A phenylalanine on a helix, next to an arginine and a turn away from a tyrosine, marked the site that an antibody Fv was modelled against on the UPF0310 protein LFA_2565 from Pseudomonadota. All structures and binding effects described here were predicted by computation, and none was measured.

Target: MNRNWLAVASAEHVRHGRQLGIMQVCHGQLAPLRRLKSGDYITYYSPTITFRGKDKIQSFTALGRVKYGEPYQVVMTAGFCPYRLDVDWFPTQEASIIPLLNTLELTKGRMNWGYPLRFGLVPLSEHDMRIIAQAMNRSFA

Starting antibody, numbered sequentially along each chain: VH: QVQLVQSGAEVKKPGASVKVSCKASGYTFEKHPIHWVRQAPGQGLEWMGYIKPLIELIKYNEKFKGKATMTSDTSASTAYMELSSLRSDDTAVYYCARDTGSSLSFAYWGQGTTVTVSS VL: DIVMTQSPSTLSASVGDRVTITCKASQSIDNDLAWYQQKPGKAPKLLISDASSLQSGVPSRFSGSGSGTEFTLTISSLQPDDFATYFCQQYYDDTLTFGQGTKLEIK

Here is the predicted structure of the unmutated complex.
């Protein structure tokens, strides 16, 4: 039984993860990644292009499926050793969240629609993942 | 009603550690983050970070990384914050707080836990 | 980090006075601002969120305004219960920050 997840990161970070076939969440934390199981679907929301930047994109920037395996640690620098999962990233196009705000269960009815997106990993309903995937030109069969 | 009840005051020597608890009631504990805020004597408020218990997501204010360790026990509806390698400038009141559920403004506060670090 | 600067640091006023406290952000925070009241020995109390939205149970003499970088808290007619320290707080950034506080004292 596959679950659906939304992660939050800058578009630049997501692009690097897509090139490598990996994901990281919440600045490389292990415990949130343990919630994801092989075969789960994952999408990224990116508020900005660059990390802590002012260049808003406010878009879904990746869609994929978690591969078999457990989270593993890598050394990127002496002070940064994030945990990763391997992901099969689908060919998709990015899609703005703005036209979807009143349709997504995640955001509809909220004055501050960005609130749930402040948390780096969030479970999604099947309804919301289907809407996001369609906006990104990917249908689920 | 939402309530946050914290553990009692602590007096510690430099170099020791302390673990403050925050027991929550009146809502679904794992669905809302618990924030920690400190206030040194006569000073303002300083946000330390949060833990979101459902997925064990932790966000630290960078100033407190390595000093503070946040954990939670969902079965006890309790959040914890441990302070390590205590120094005299760690003397403060430590609050736990929960946001409104609509914004990161803090509608619910614990009563505060005074931690005093003295030789 | 976004620096929140309150003014004045201390304000003396009498019961019945109209009081205004300001809060400046070091960059635009849209309307992601809260106001708190704190009395000695007590936890802060949320008064206003989203710059102008009054919390349930907070007296209507409190109001908030502003957006972007400048915000105000106004108490239209001071009551004895209003003498306290007031803090602003931004939640636009991932790191949440508070203003340094404004102590409202009886004249």
């Amino acid at each position: 039984m596959n679950r659906n997840w939304l992660a939050v990161a800058s578009a630049e970070h997501v692009r690097h993860g897509r090139q490598l076939g990996i994901m990281q969440v919440c600045h490389g934390q292990l415990a949130p990644l343990r919630r994801l199981k092989s075969g789960d679907y994952i999408t990224y929301y990116s508020p900005t292009i660059t990390f802590r930047g002012k260049d808003k994109i406010q878009s879904f920037t990746a869609l994929g499926r978690v591969k078999y395996g457990e989270p593993y640690q890598v050394v990127m620098t002496a002070g940064f050793c994030p945990y990763r999962l391997d992901v099969d990233w689908f060919p998709t196009q990015e899609a703005s969240i703005i036209p979807l705000l009143n349709t997504l269960e995640l955001t509809k009815g909220r004055m501050n629609w960005g609130y749930p997106l402040r948390f780096g990993l969030v479970p999604l309903s099947e309804h919301d993942m289907r809407i996001i995937a369609q906006a990104m030109n990917r249908s689920f069969a | 009603q939402v309530q946050l009840v914290q553990s009692g005051a602590e007096v510690k020597k430099p170099g020791a550690s302390v673990k403050v608890s925050c027991k929550a009631s009146g809502y679904t504990f794992e669905k809302h983050p618990i924030h920690w805020v400190r206030q040194a004597p006569g000073q303002g408020l300083e946000w330390m970070g949060y833990i979101k218990p459902l997925i064990e997501l932790i966000k630290y204010n960078e100033k407190f990384k390595g000093k503070a360790t946040m954990t939670s026990d969902t079965s006890a509806s309790t959040a914890y914050m441990e302070l390590s390698s205590l120094r005299s400038d760690d003397t403060a009141v430590y609050y736990c707080a929960r946001d409104t559920g609509s914004s990161l403004s803090f509608a619910y506060w614990g009563q505060g836990t005074t931690v005093t670090v003295s030789s | 980090d976004i620096v929140m600067t309150q003014s004045p640091s201390t304000l003396s006023a009498s019961v019945g006075d109209r009081v205004t406290i300001t809060c400046k952000a070091s960059q635009s925070i849209d309307n992601d601002l809260a106001w708190y009241q704190q009395k000695p020995g007590k936890a802060p109390k949320l008064l206003i969120s989203d710059a102008s939205s009054l919390q349930s149970g907070v007296p209507s003499r409190f109001s908030g305004s502003g957006s972007g970088t400048e915000f105000t808290l106004t108490i239209s007619s001071l009551q004895p219960d209003d003498f306290a320290t007031y803090f602003c707080q931004q939640y636009y950034d991932d790191t949440l920050t508070f203003g340094q506080g404004t102590k409202l004292e009886i004249k």

The phenylalanine, target F119, lay against heavy-chain P33, Y50, K52 and L57, while target R118 paired with light-chain D94. Each variant was made from, and compared with, the best design so far, called the template.

Heavy-chain L104N, in CDR-H3, scored far below the template. The leucine had rested against target Y115 and R118, and the variant could not be placed reliably. A polar amide was probably a poor partner for the tyrosine ring and the arginine's hydrocarbon stem.

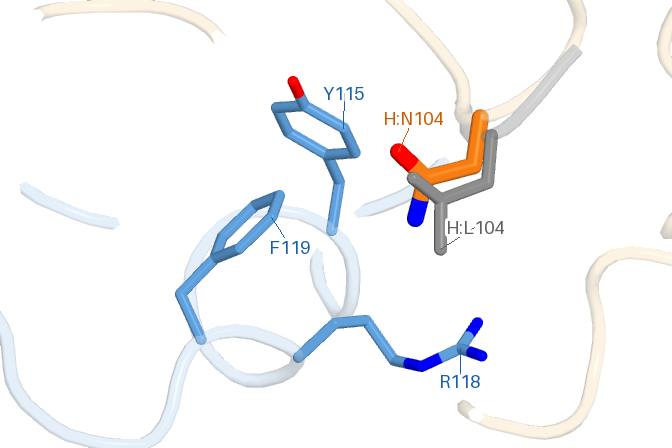
Heavy-chain L104N, with the old side chain gray, the new one orange, and target Y115, R118 and F119 blue. Each close-up shows one of several predicted models, with close polar atoms joined by dashes; the text goes by what most predictions agree on, which may be fewer bonds.

With heavy-chain S102P, predicted affinity fell sharply. The serine had only grazed target R110, N112 and Y115, yet no dependable binding orientation remained. Proline may have restricted the shape of CDR-H3.

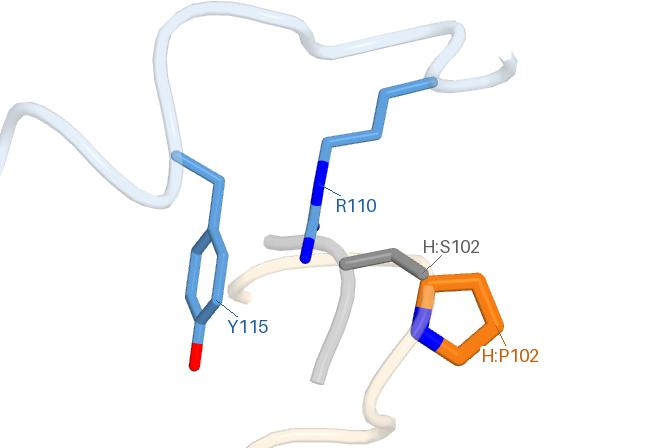
Heavy-chain S102P near target R110 and Y115.

Heavy-chain L57W + G101E was predicted to be strongly deleterious. The CDR-H2 leucine had touched target C26 and F119, and the CDR-H3 glycine's backbone had hydrogen-bonded to target R110. Either larger side chain might have crowded the interface, but the variant's placement was too uncertain to tell.

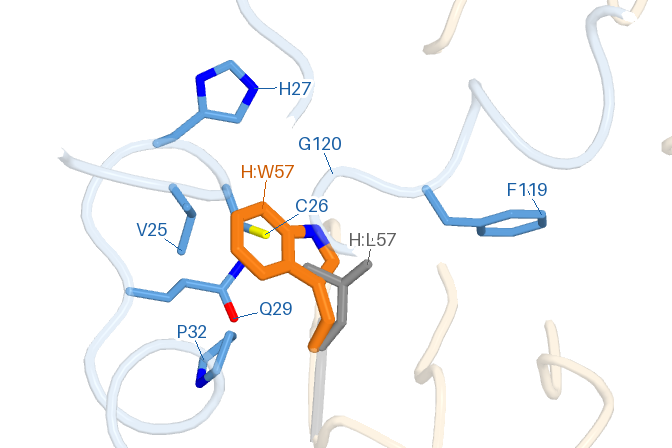
Heavy-chain L57W among target C26, P32, F119 and G120.

Heavy-chain I55T + S103T scored above the template and replaced it. In CDR-H2, position 55 kept its contact with target L121 and left R35, while position 103 still only brushed target N112 and Y115. Heavy-chain L54 gained target P123, and heavy-chain L57 exchanged target F119 for G120. CDR-H2 may have settled more comfortably, although neither replacement was tested alone.

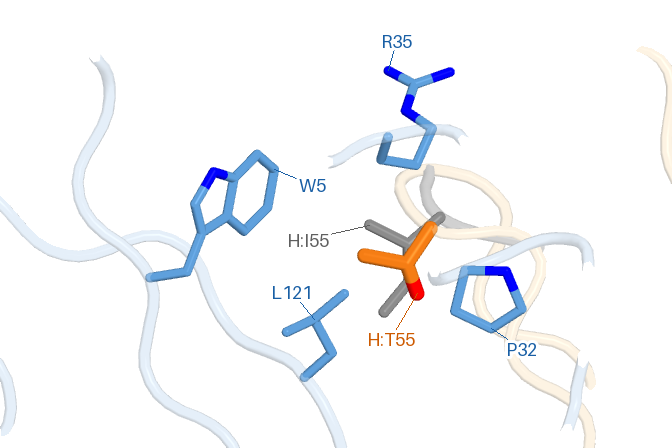
Heavy-chain I55T with target W5, P32, R35 and L121.

Heavy-chain L54Y + L57S was expected to be a weaker binder. The tyrosine retained the backbone hydrogen bond to target R35 and the contact with P123, and also reached target W5. The serine kept target C26 and P32 but lost G120, so thinner packing there may have outweighed the added aromatic contact.

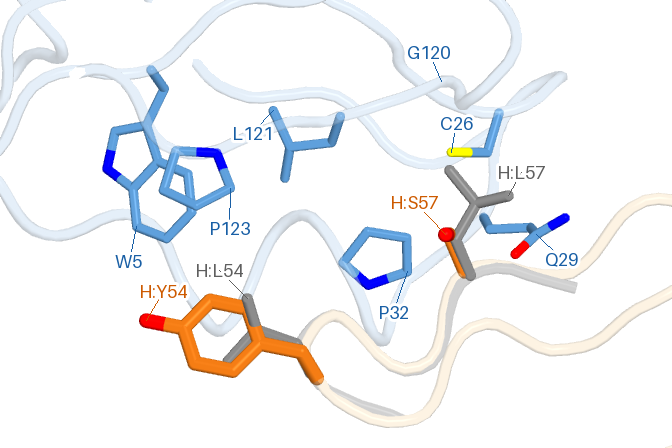
Heavy-chain L54Y + L57S with target W5, C26, P32, G120 and P123.

Under heavy-chain G101Q + S102Y, the modelled interface deteriorated severely. This stretch had offered a backbone hydrogen bond to target R110 and otherwise only glancing contacts, and no credible arrangement replaced it. Added bulk or the loss of glycine's flexibility could have been responsible.

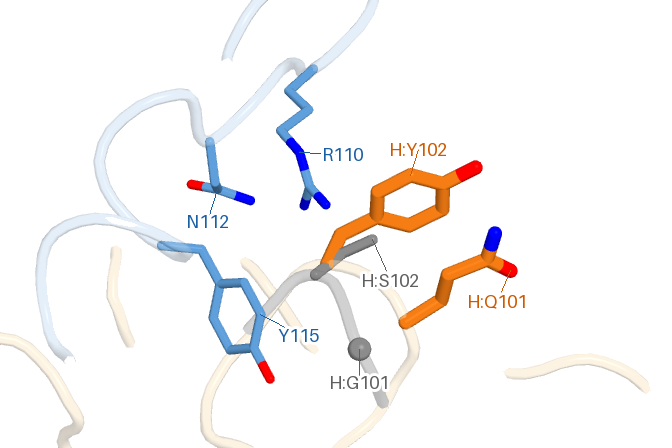
Heavy-chain G101Q + S102Y beside target R110, N112 and Y115.

Heavy-chain L54D + D99F scored far below the template, and its position on the target was unresolved. The first replacement put a charge where leucine had met target P123. The second removed a CDR-H3 carboxylate that had hydrogen-bonded to target Y115, a role phenylalanine could not fill. Either could have accounted for the decline.

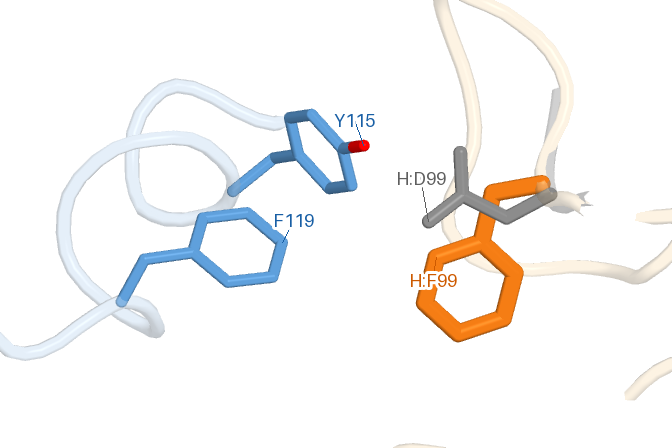
Heavy-chain D99F beside target Y115 and F119.

With heavy-chain K52F, predicted affinity rose, and the replacement was carried forward. Both lysine and phenylalanine lay against target F119. An aromatic ring presumably matched that nonpolar partner better, without the cost of partly burying a charge.

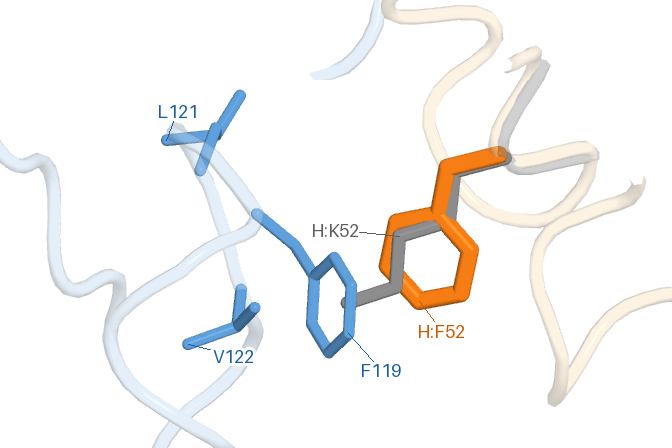
Heavy-chain K52F with target F119, L121 and V122.

Heavy-chain F52Y + T55I was predicted to be deleterious. The tyrosine still met target F119, and the restored isoleucine touched it as well as target L121. Heavy-chain Y50 lost a hydrogen bond to the target R118 backbone, and heavy-chain L57 parted from target G120. Extra bulk around the target's ring may have displaced CDR-H2.

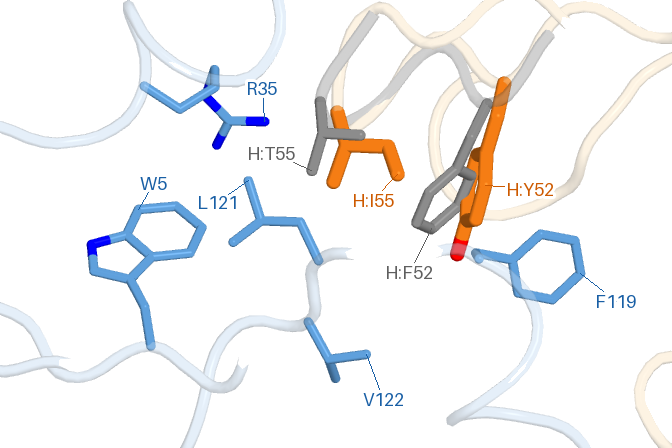
Heavy-chain F52Y + T55I with target F119, L121 and V122.

Heavy-chain L54K + light-chain D50N scored below the template. The lysine preserved the leucine's contacts with target R35 and P123, and the CDR-L2 asparagine, like the aspartate, hydrogen-bonded to target N112. Heavy-chain E56 gained packing against target R35, while heavy-chain Y50 lost its bond to target R118. These shifts explained little, though added positive charge may have suited the arginine-rich site poorly.

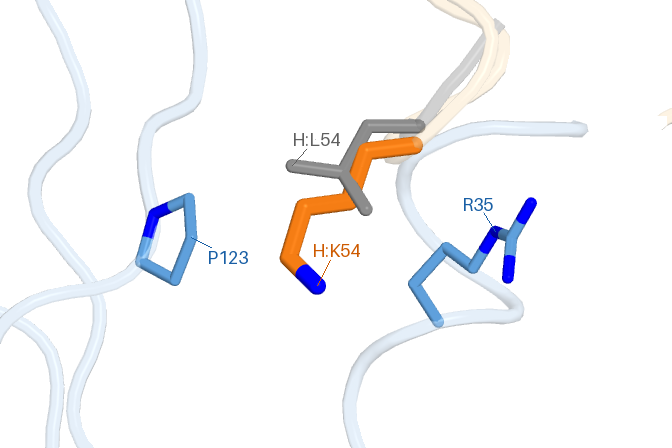
Heavy-chain L54K near target R35 and P123.

Light-chain D94W + L96T, in CDR-L3, lowered predicted affinity. The tryptophan leaned on target R52 but gave up the aspartate's salt bridge to target R118, and the threonine lost the leucine's faint contact with that arginine. The missing charge pair was a plausible cause, and new packing of heavy-chain E56 against target R35 apparently did not compensate.

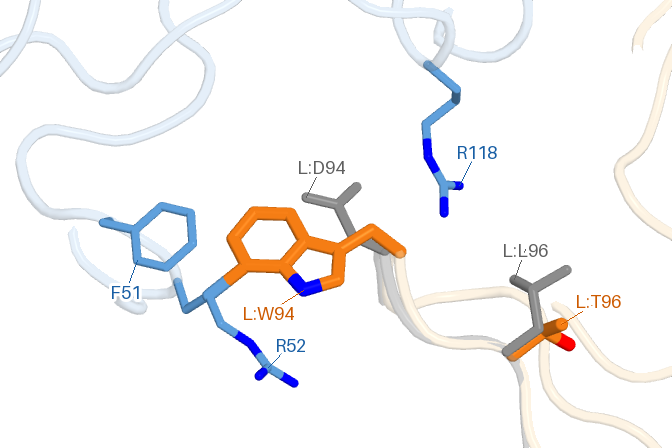
Light-chain D94W + L96T with target F51, R52 and R118.

Heavy-chain Y50I + light-chain D50Y was expected to be a much weaker binder. The isoleucine met target Y115 instead of F119 and made no bond to the R118 backbone. The light-chain hydrogen bond to target N112 vanished, and heavy-chain L104 also lost target F119. Poorer coverage of that ring may have mattered, but the two replacements could not be separated.

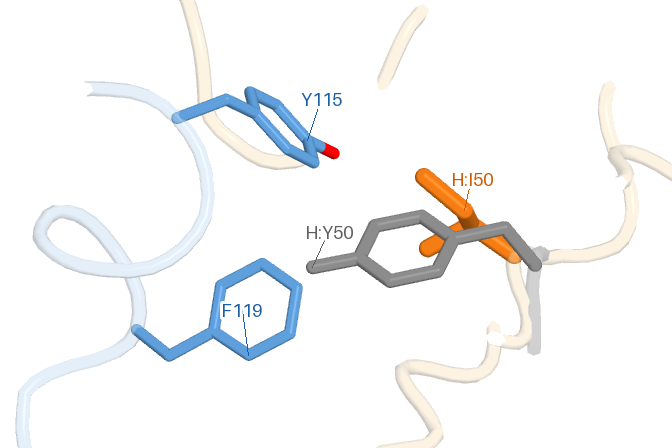
Heavy-chain Y50I with target Y115 and F119.

Heavy-chain S102P, repeated on the current template, scored below it. The proline skimmed target N112 and Y115 but no longer R110. Heavy-chain T55 gained a hydrogen bond to the target L121 backbone, and the heavy-chain G101 backbone gained one to target Y115. The contacts did not explain the decline, leaving loop strain as a possibility.

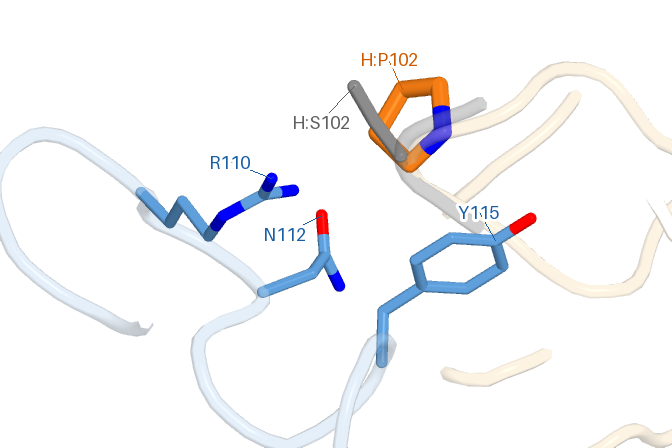
Heavy-chain S102P near target R110, N112 and Y115.

With heavy-chain Y50F, the modelled interface improved, and the variant became the template. Removing the hydroxyl ended the hydrogen bond to the target R118 backbone, but the ring stayed against target F119. Heavy-chain F52 reached target V122, heavy-chain T55 bonded to the backbone of target L121, and heavy-chain L57 packed against that same residue, although heavy-chain L104 lost target F119. A closer fit of CDR-H2 seemed to be worth more than the hydroxyl's bond.

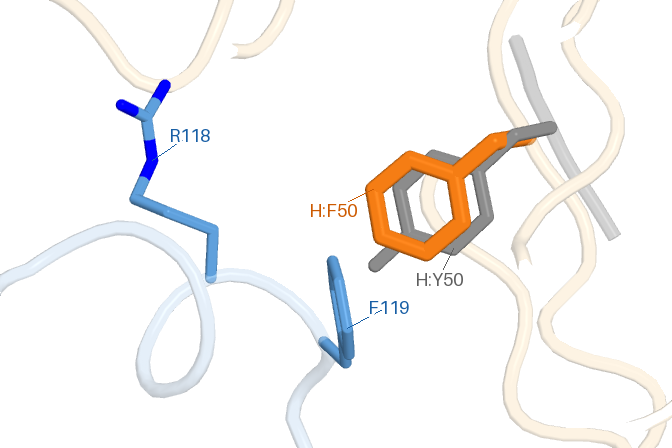
Heavy-chain Y50F beside target R118 and F119.

Heavy-chain T55I + L57K was predicted to be highly deleterious. The isoleucine added contact with target F119 but forfeited the hydrogen bond to L121. The lysine kept target C26 and bonded to the F119 backbone, while abandoning V25, P32, G120 and L121. Heavy-chain F52 also lost target V122, and heavy-chain K59 and L104 lost their contacts with target R118. A charged group probably fitted the leucine's nonpolar niche badly, though both replacements may have contributed.

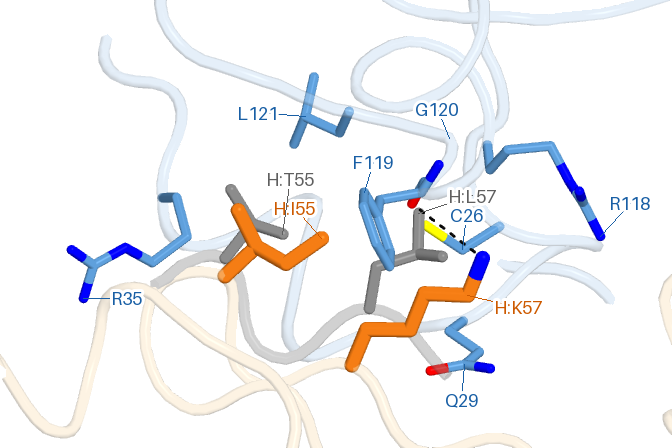
Heavy-chain T55I + L57K with target C26, F119, G120 and L121.

Heavy-chain S102V was predicted to be neutral, and the template was retained. Valine, like serine, only brushed target R110, N112 and Y115, although heavy-chain T103 now rested on N112. The serine hydroxyl thus appeared dispensable, which suggested that proline's penalty arose in the backbone.

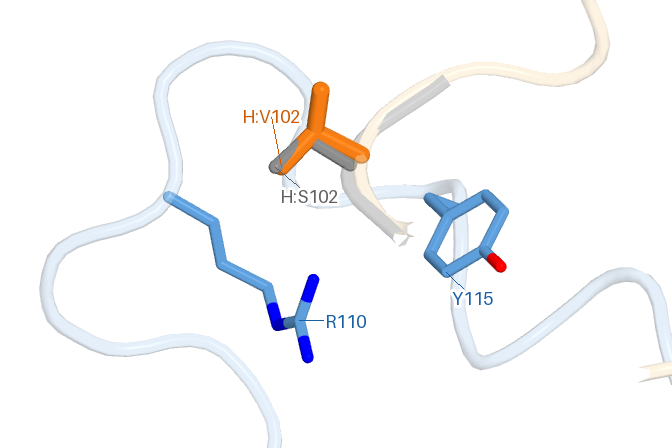
Heavy-chain S102V near target R110 and Y115.

After heavy-chain P53W, predicted affinity fell steeply. Both residues made only marginal contact with target R35, so the contacts offered no explanation. The proline may have held CDR-H2 in a shape that tryptophan could not support.

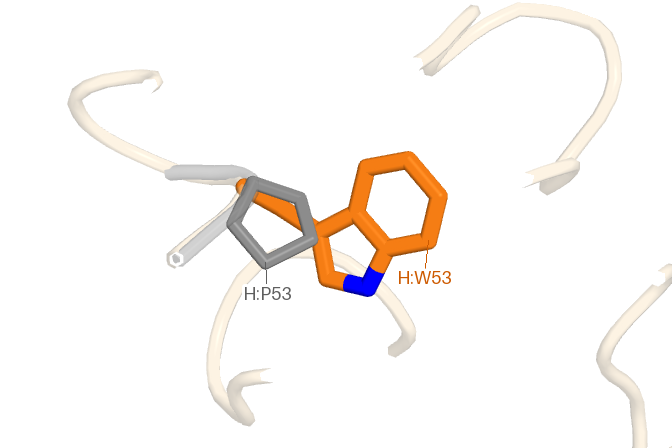
Close-up of heavy-chain P53W.

The best design overall carried heavy-chain Y50F + K52F + I55T + S103T. It scored far above the starting antibody, and its interface was predicted with confidence.

Final antibody: VH: QVQLVQSGAEVKKPGASVKVSCKASGYTFEKHPIHWVRQAPGQGLEWMGFIFPLTELIKYNEKFKGKATMTSDTSASTAYMELSSLRSDDTAVYYCARDTGSTLSFAYWGQGTTVTVSS VL: DIVMTQSPSTLSASVGDRVTITCKASQSIDNDLAWYQQKPGKAPKLLISDASSLQSGVPSRFSGSGSGTEFTLTISSLQPDDFATYFCQQYYDDTLTFGQGTKLEIK

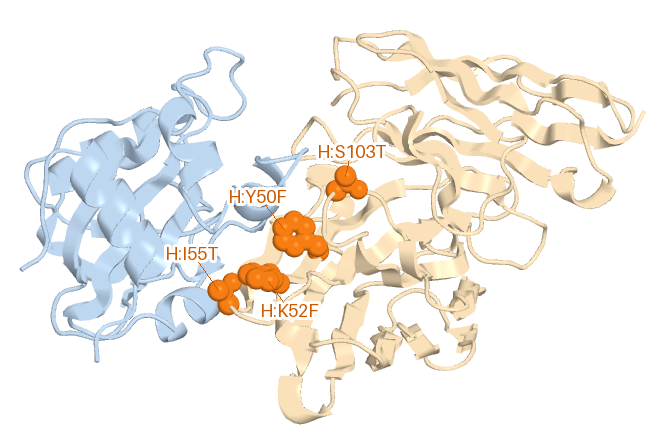
The final complex, with the target pale blue, the antibody pale orange and the side chains that differ from the start as orange spheres.

The predictions favored a nonpolar cradle for target F119, built from heavy-chain P33 and phenylalanines at heavy-chain 50 and 52, each phenylalanine supported by a single replacement. Heavy-chain L104 supplied hydrophobic contact with target Y115 and R118. On the less certain evidence of paired replacements, the predictions also preferred leucines at heavy-chain 54 and 57, and a small hydrogen-bonding threonine at 55 beside target L121.

Around this core, the favored design met the target's basic and polar groups with acids: heavy-chain E56 at target R35, heavy-chain D99 at target Y115, light-chain D50 at target N112, and light-chain D93 and D94 at target R52 and R118, respectively. The predictions disfavored asparagine at heavy-chain 104, proline at 102 and tryptophan in place of P53, along with combinations that enlarged heavy-chain G101, removed interface acids or added lysine to CDR-H2.